# Fitting a minibinder to a Salinivibrio nuclease-domain protein

The target was a PD-(D/E)XK nuclease domain-containing protein from Salinivibrio, possibly just one domain of it: MSRQELVQQVEQTLIGLGFTENKSASVMCYRKNVSYPGLIQGQNSHAHFLVYAPRGTLQINVKFQQTSGTAIEKLAYCADDAETTEFDRYVVVCGGEQLLRNNCAINYLRSRQHRAPKLLPTTIDMLGHYLAPYLDPRAA

The starting binder had 66 residues: MKLTKRERFILRNLLIALAYAKAVGMTPEEFARRRSRVVGDEEALRKLWRGEPDAVEAIVRAWRRR

The predicted pose of the binder on its target:
């Protein structure tokens, strides 16, 4: 599996749940590659997807590391960024054998949830289950 | 019928949405209306809700026409 394949599977999850791509901020739509001001002045952050669900808005970022690399350092940035997000949820989809090893990436992000309550770390297999409650605006 | 990898993944998540919709008391008409833009066939979605044996085939045929 590649990072591109994981990003495609996130989109396929959104499609399966009933979302369609649209640049408007309409309910049951999503946008791709959305830029917003980051934590460092003069530098934008990017969400792979911005999702307009009936219950709220979610940004979705994909973090992938199949072998050694620097994706782990970027998890700390995500956790910091999630503390101040203007969207209702900050979803991080983790993939790749190295990043998922011993559940370390998921556990690290979960350890940050007390400071970043909007942060939702997940794998692709669980993403649809976490998003489904957002399809009903009355669910709490 | 043989599904592509993409179609299997989309269908998996459609079934997750279906299970949730039933659990929260959504009507089959509301479920089908909200997803007709993705599938392009409201009756196929109503068949899926009812558990009809040809529902998956109907959905895949609608996808492949787009």

The site centered on two target helices, one running through Gln9 to Leu17 and the other through Asp125 to Leu135, along with nearby loops and a strand. The binder faced it with its helices 1 and 2. All structures and binding outcomes here were computed, not measured. Each mutant was made from, and compared with, the baseline, meaning the best design so far.

## The binder's two contact helices

Phe9Ile replaced a helix 1 ring that lay against the target's Gln9, Gln12, Thr13 and Ile124. Computed binding went down sharply, and the mutant could not be placed reliably. Isoleucine is shorter and branches next to the backbone, which may have made it an awkward fit.

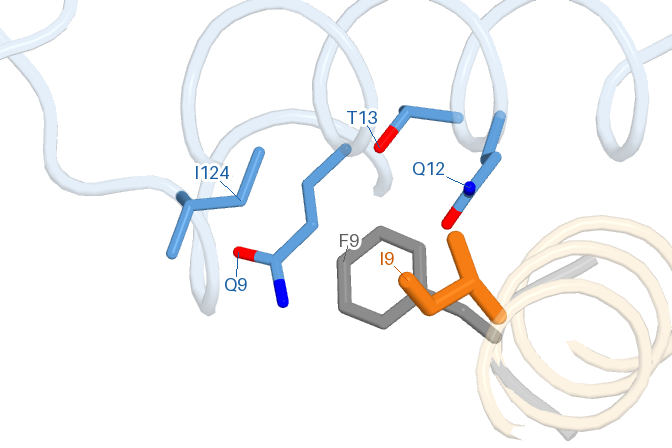
Phe9Ile overlaid on the baseline pose, with the old side chain gray, the new one orange, and target Gln9, Gln12, Thr13 and Ile124 blue. In every panel, a dashed line is a polar contact in that particular model; some don't hold up in repeat predictions, and the text doesn't count them.

The next mutant combined Ala17Trp, Tyr20Leu and Arg34Ile. Binder Ala17 had touched target Leu17, Tyr20 had covered target Ala132, Pro133 and Asp136, and Arg34 had only grazed the surface. By the model, this mutant was far less likely to bind. Tryptophan may have crowded the interface, but no single edit could be blamed.

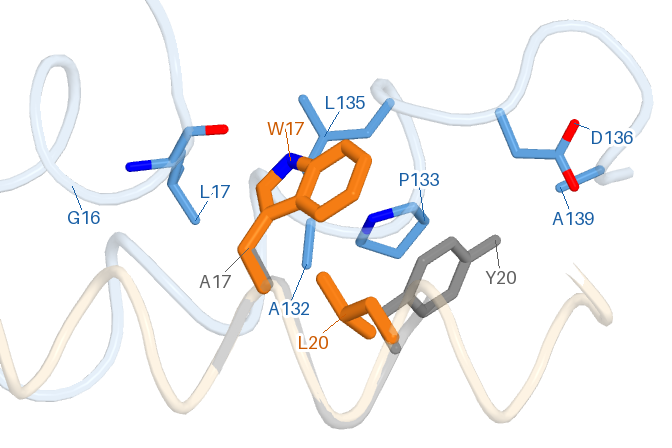
Ala17Trp and Tyr20Leu overlaid near target Leu17, Ala132, Pro133 and Asp136.

On helix 2, Val38Phe enlarged a residue resting on target Ile15 and Gly18. Predicted affinity was about the same, so valine stayed. The ring kept Ile15 but lost Gly18, suggesting that extra bulk found little to do here.

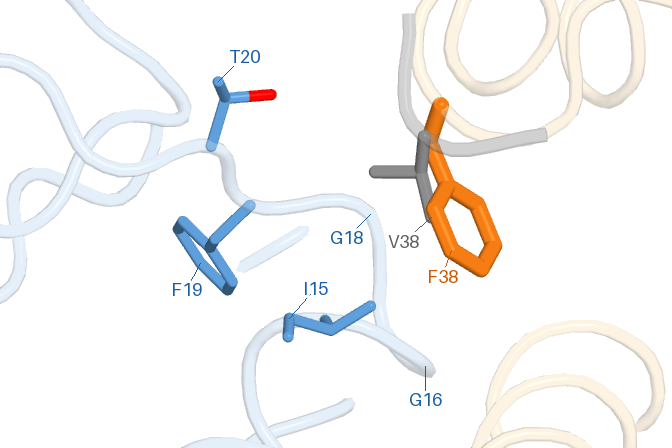
Val38Phe beside target Ile15 and Gly18.

Arg6Lys, Phe9Leu and Arg34Met came together. Arg6 had leaned on target Gln12, Phe9 on the patch around it, and Arg34 had brushed target Gly18, Pro54, Leu135 and Pro137. Computed binding went up, making this the baseline. Lys6 kept Gln12, Leu9 kept Gln9 and Gln12, and Met34 reached target Met28, while binder Arg12 lost its packing against target Asp125. The nonpolar methionine pairing plausibly helped, though the credit could not be divided.

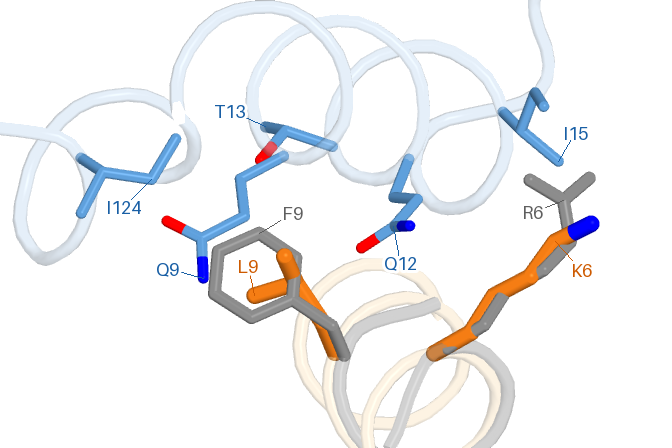
Phe9Leu and Arg6Lys near target Gln9, Gln12, Thr13 and Ile15.

## The connecting loop and the face of helix 1

Met26Glu changed a binder loop residue in glancing contact with target Leu135 and Pro137. It was predicted to destabilize the complex severely, leaving no dependable pose. Such light contacts hardly explain that, though a negative charge near target Asp136 may have been unwelcome.

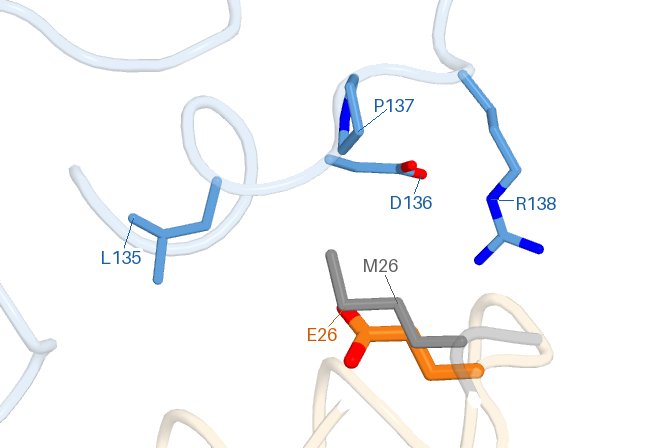
Met26Glu near target Leu135, Asp136, Pro137 and Arg138.

Binder Ile10 lay across target Gln12, Ile15 and Gly16, and Ile10Thr made it smaller and more polar. Predicted affinity was much lower, and the binder's position became uncertain. Threonine probably offered too little nonpolar surface to cover Ile15.

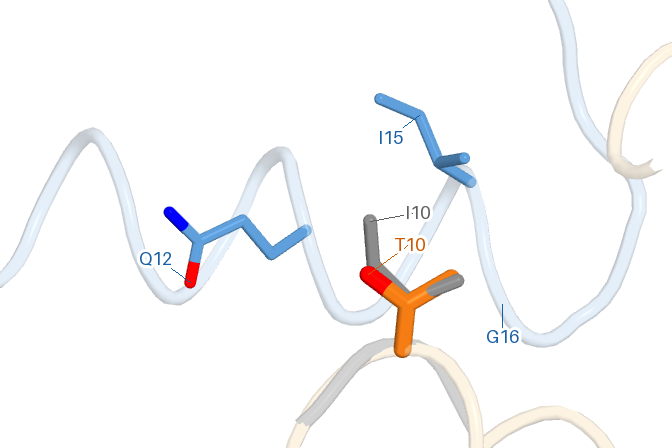
Ile10Thr overlaid against target Gln12, Ile15 and Gly16.

Ile16Gln put an amide where the binder had met target His129. This was expected to hurt badly, and no convincing complex emerged. The isoleucine's hydrocarbon surface likely suited the histidine ring better than a flexible polar group did.

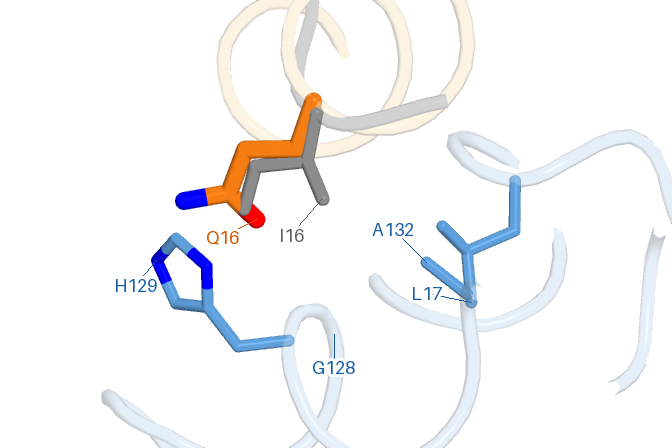
Ile16Gln overlaid near target Gly128, His129 and Ala132.

Ala17Arg swapped the binder's methyl group against target Leu17 for a long, charged chain. Computed binding fell steeply, with no trustworthy placement. The helices probably approached too closely here for a large residue, a reading that also fit the earlier tryptophan mutant.

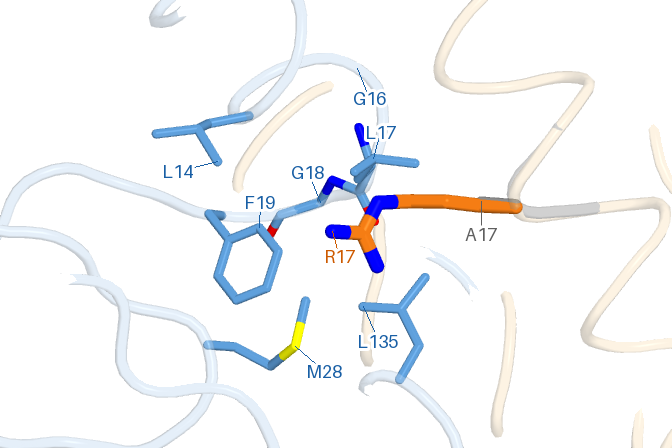
Ala17Arg overlaid near target Gly16, Leu17, Met28 and Leu135.

Another mutant joined Arg12Ser, Tyr20Phe and Arg35Asn. The binder's Arg12 and Arg35 had hydrogen-bonded to the backbone of target Asp125 and Leu17, respectively, while Tyr20 lay over Ala132, Pro133 and Asp136. The model rated it much less likely to bind. Serine and asparagine may have been too short to keep those bonds, but the loss of tyrosine's hydroxyl could also have mattered.

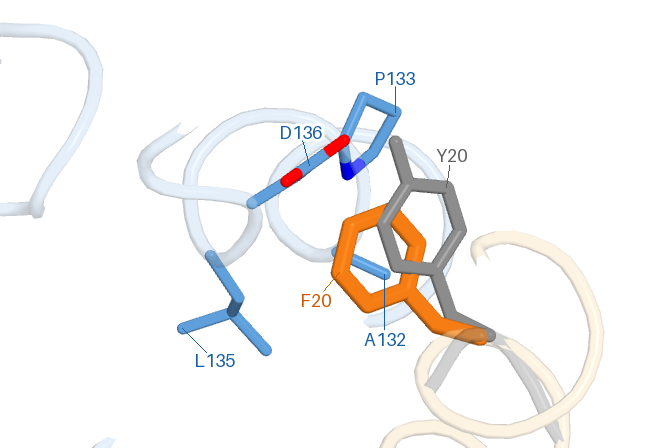
Tyr20Phe overlaid against target Ala132, Pro133 and Asp136.

## Around target Gln12 and the Leu17 backbone

Lys6Arg restored the original residue at a binder position touching target Gln12. Predicted affinity was higher, and the edit was carried forward. Arginine touched the same residue, so the contacts did not explain the gain, although its broad guanidinium group may sit better against an amide. In hindsight, the earlier three-edit gain probably came from Leu9, Met34 or both.

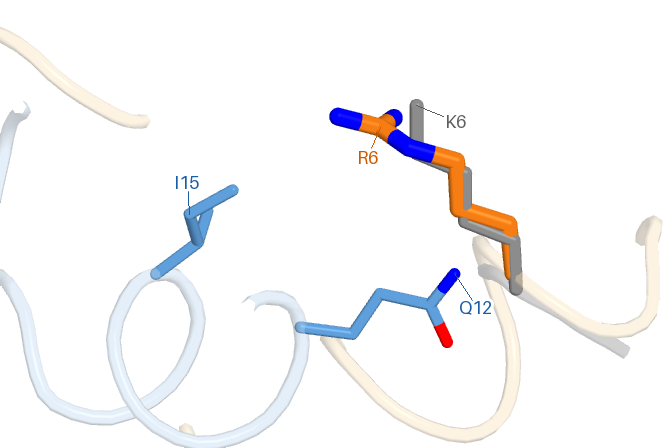
Lys6Arg beside target Gln12 and Ile15.

Arg6Gln, Ile16Lys and Tyr20Gln altered the binder residues touching target Gln12, His129 and the Ala132–Pro133 pair, respectively. Together they were predicted to destabilize the complex greatly, and no clear pose survived. Replacing nonpolar and aromatic surface with polar chains was a likely cause, though the effects could not be separated.

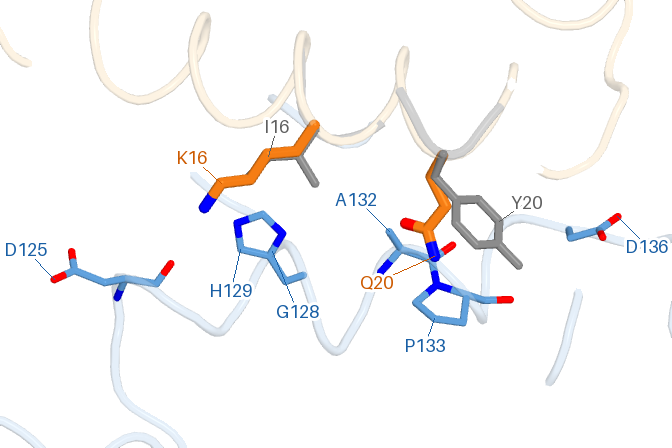
Tyr20Gln and Ile16Lys overlaid near target His129, Ala132, Pro133 and Asp136.

Leu9Ile exchanged one isomer for another where the binder met target Gln9 and Gln12. Computed binding dropped a long way, again without a reliable placement. Since leucine and isoleucine are the same size, shape was the likely issue. Phenylalanine and leucine both branch farther from the backbone, and both suit a helix better.

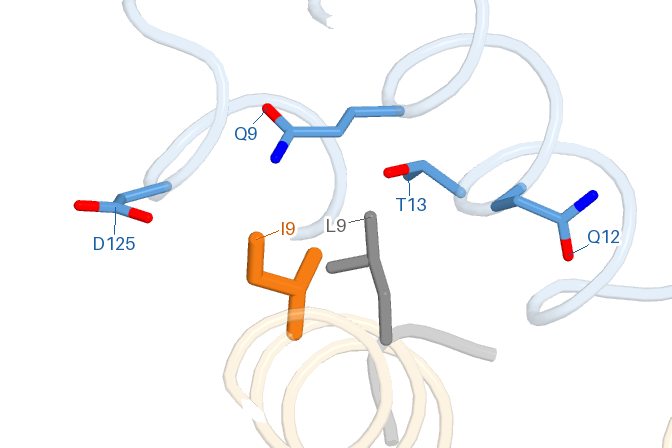
Leu9Ile near target Gln9, Gln12 and Thr13.

Arg35Gln shortened and neutralized the helix 2 residue that hydrogen-bonded to the backbone of target Leu17. The edit was expected to help, and it entered the baseline. Gln35 bonded to the backbone of both Leu17 and Gly18, while binder Val24 and Met26 gained contact with target Asp136. An amide can both donate and accept hydrogen bonds, which may have let the binder settle more snugly.

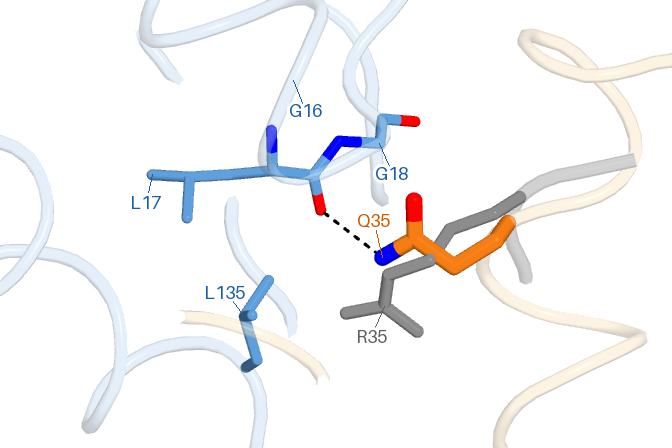
Arg35Gln beside target Leu17 and Gly18.

## The His129 patch and the edges of the site

Ile16Glu introduced an acid where the binder lay against target Gly128 and His129. Predicted affinity was far lower, and the model could not settle on a complex. As with glutamine, lost nonpolar contact was the likely cost, and the nearby histidine apparently did not compensate.

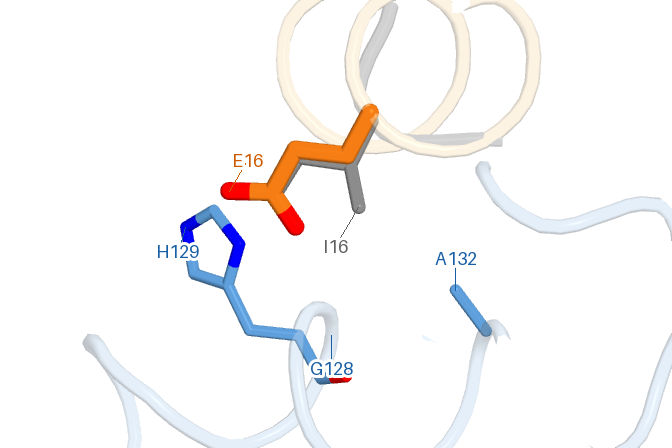
Ile16Glu overlaid against target Gly128, His129 and Ala132.

Val38Pro revisited the binder's contact with target Ile15 and Gly18. Computed binding barely moved, and the baseline stood. Proline kept Gly18 and traded Ile15 for target Thr20. Tolerance of both proline and phenylalanine suggested a forgiving edge position.

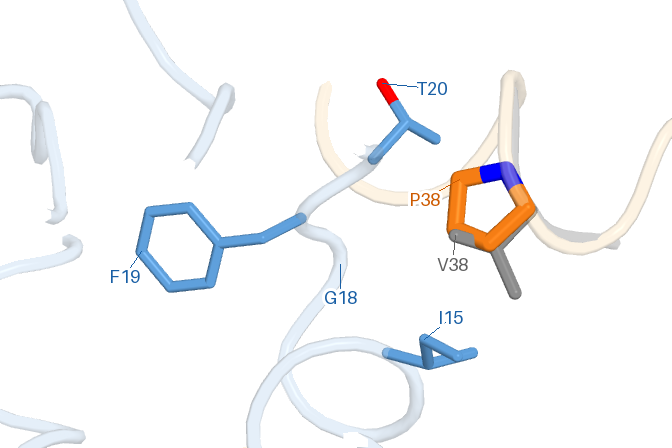
Val38Pro near target Ile15, Gly18 and Thr20.

Leu9Ala, Ile10Thr and Ile16Leu were then combined. Binder Leu9 and Ile10 had covered the target's Gln9-to-Gly16 stretch, and Ile16 had met Gly128 and His129. This mutant was far less likely to bind, by the model, and lacked a credible pose. Ile10Thr had already been costly alone, so little could be learned about the other two edits.

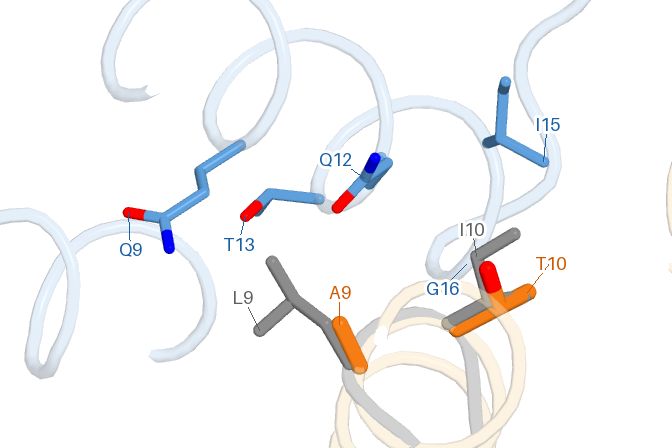
Ile10Thr and Leu9Ala overlaid near target Gln9, Gln12, Ile15 and Gly16.

Lys5Arg changed a helix 1 residue with no consistent hold on the target. Predicted affinity was essentially unchanged, and lysine remained. Arginine found no lasting partner either, as might be expected just outside the interface.

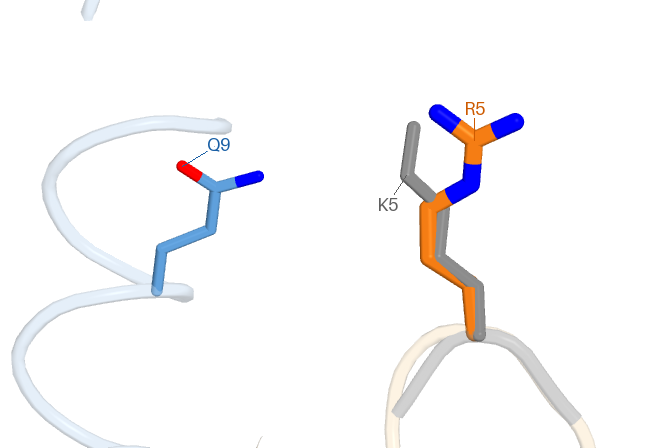
Lys5Arg with target Gln9.

Met34Ala trimmed a helix 2 side chain that by now touched target Met28 and Leu135. Computed binding went down heavily. Alanine kept no stable contact, binder Val24 and Met26 let go of target Asp136, and Gln35 lost its bond to Gly18. Methionine's nonpolar reach seemed to brace this whole side of the interface.

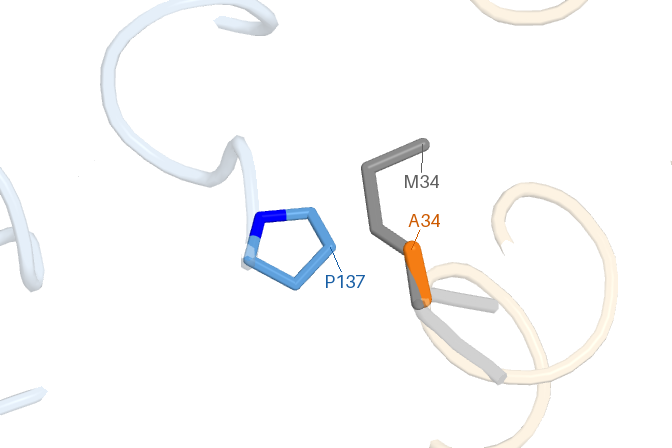
Met34Ala near target Pro137, with the old binder overlaid on the new pose.

## What this target wants

The best design carried Phe9Leu, Arg34Met and Arg35Gln. It had a confidently modelled interface and much higher predicted affinity than the start.

Its sequence was: MKLTKRERLILRNLLIALAYAKAVGMTPEEFARMQSRVVGDEEALRKLWRGEPDAVEAIVRAWRRR

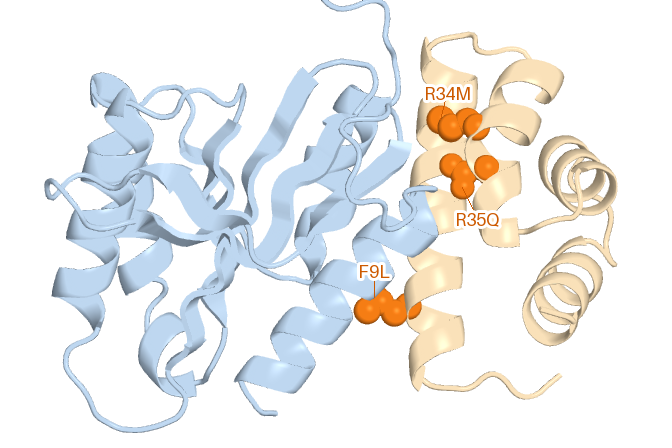
The final complex, with the target pale blue, the binder pale orange and the side chains that differ from the start as orange spheres.

On binder helix 1, the predictions favored arginine over lysine at position 6, beside target Gln12, and leucine over isoleucine at 9. They favored nonpolar isoleucines at 10 and 16, facing target Ile15 and His129, and a small alanine at 17, against target Leu17. Binder Arg12 and Tyr20 held the target's Asp125 backbone and Ala132–Asp136 patch, but neither was tested alone. Binder Asn13 and Leu14, which both met target Gly16, were never edited.

On helix 2, the predictions favored a long nonpolar residue at 34, reaching target Met28 and Leu135, and glutamine at 35, bonding to the target's Leu17–Gly18 backbone. Binder positions 5 and 38 tolerated the changes tried. The edits to avoid, by the model, were branching next to the backbone at 9, polar residues at 10 or 16, a large charged one at 17, an acid at 26 and a stub at 34.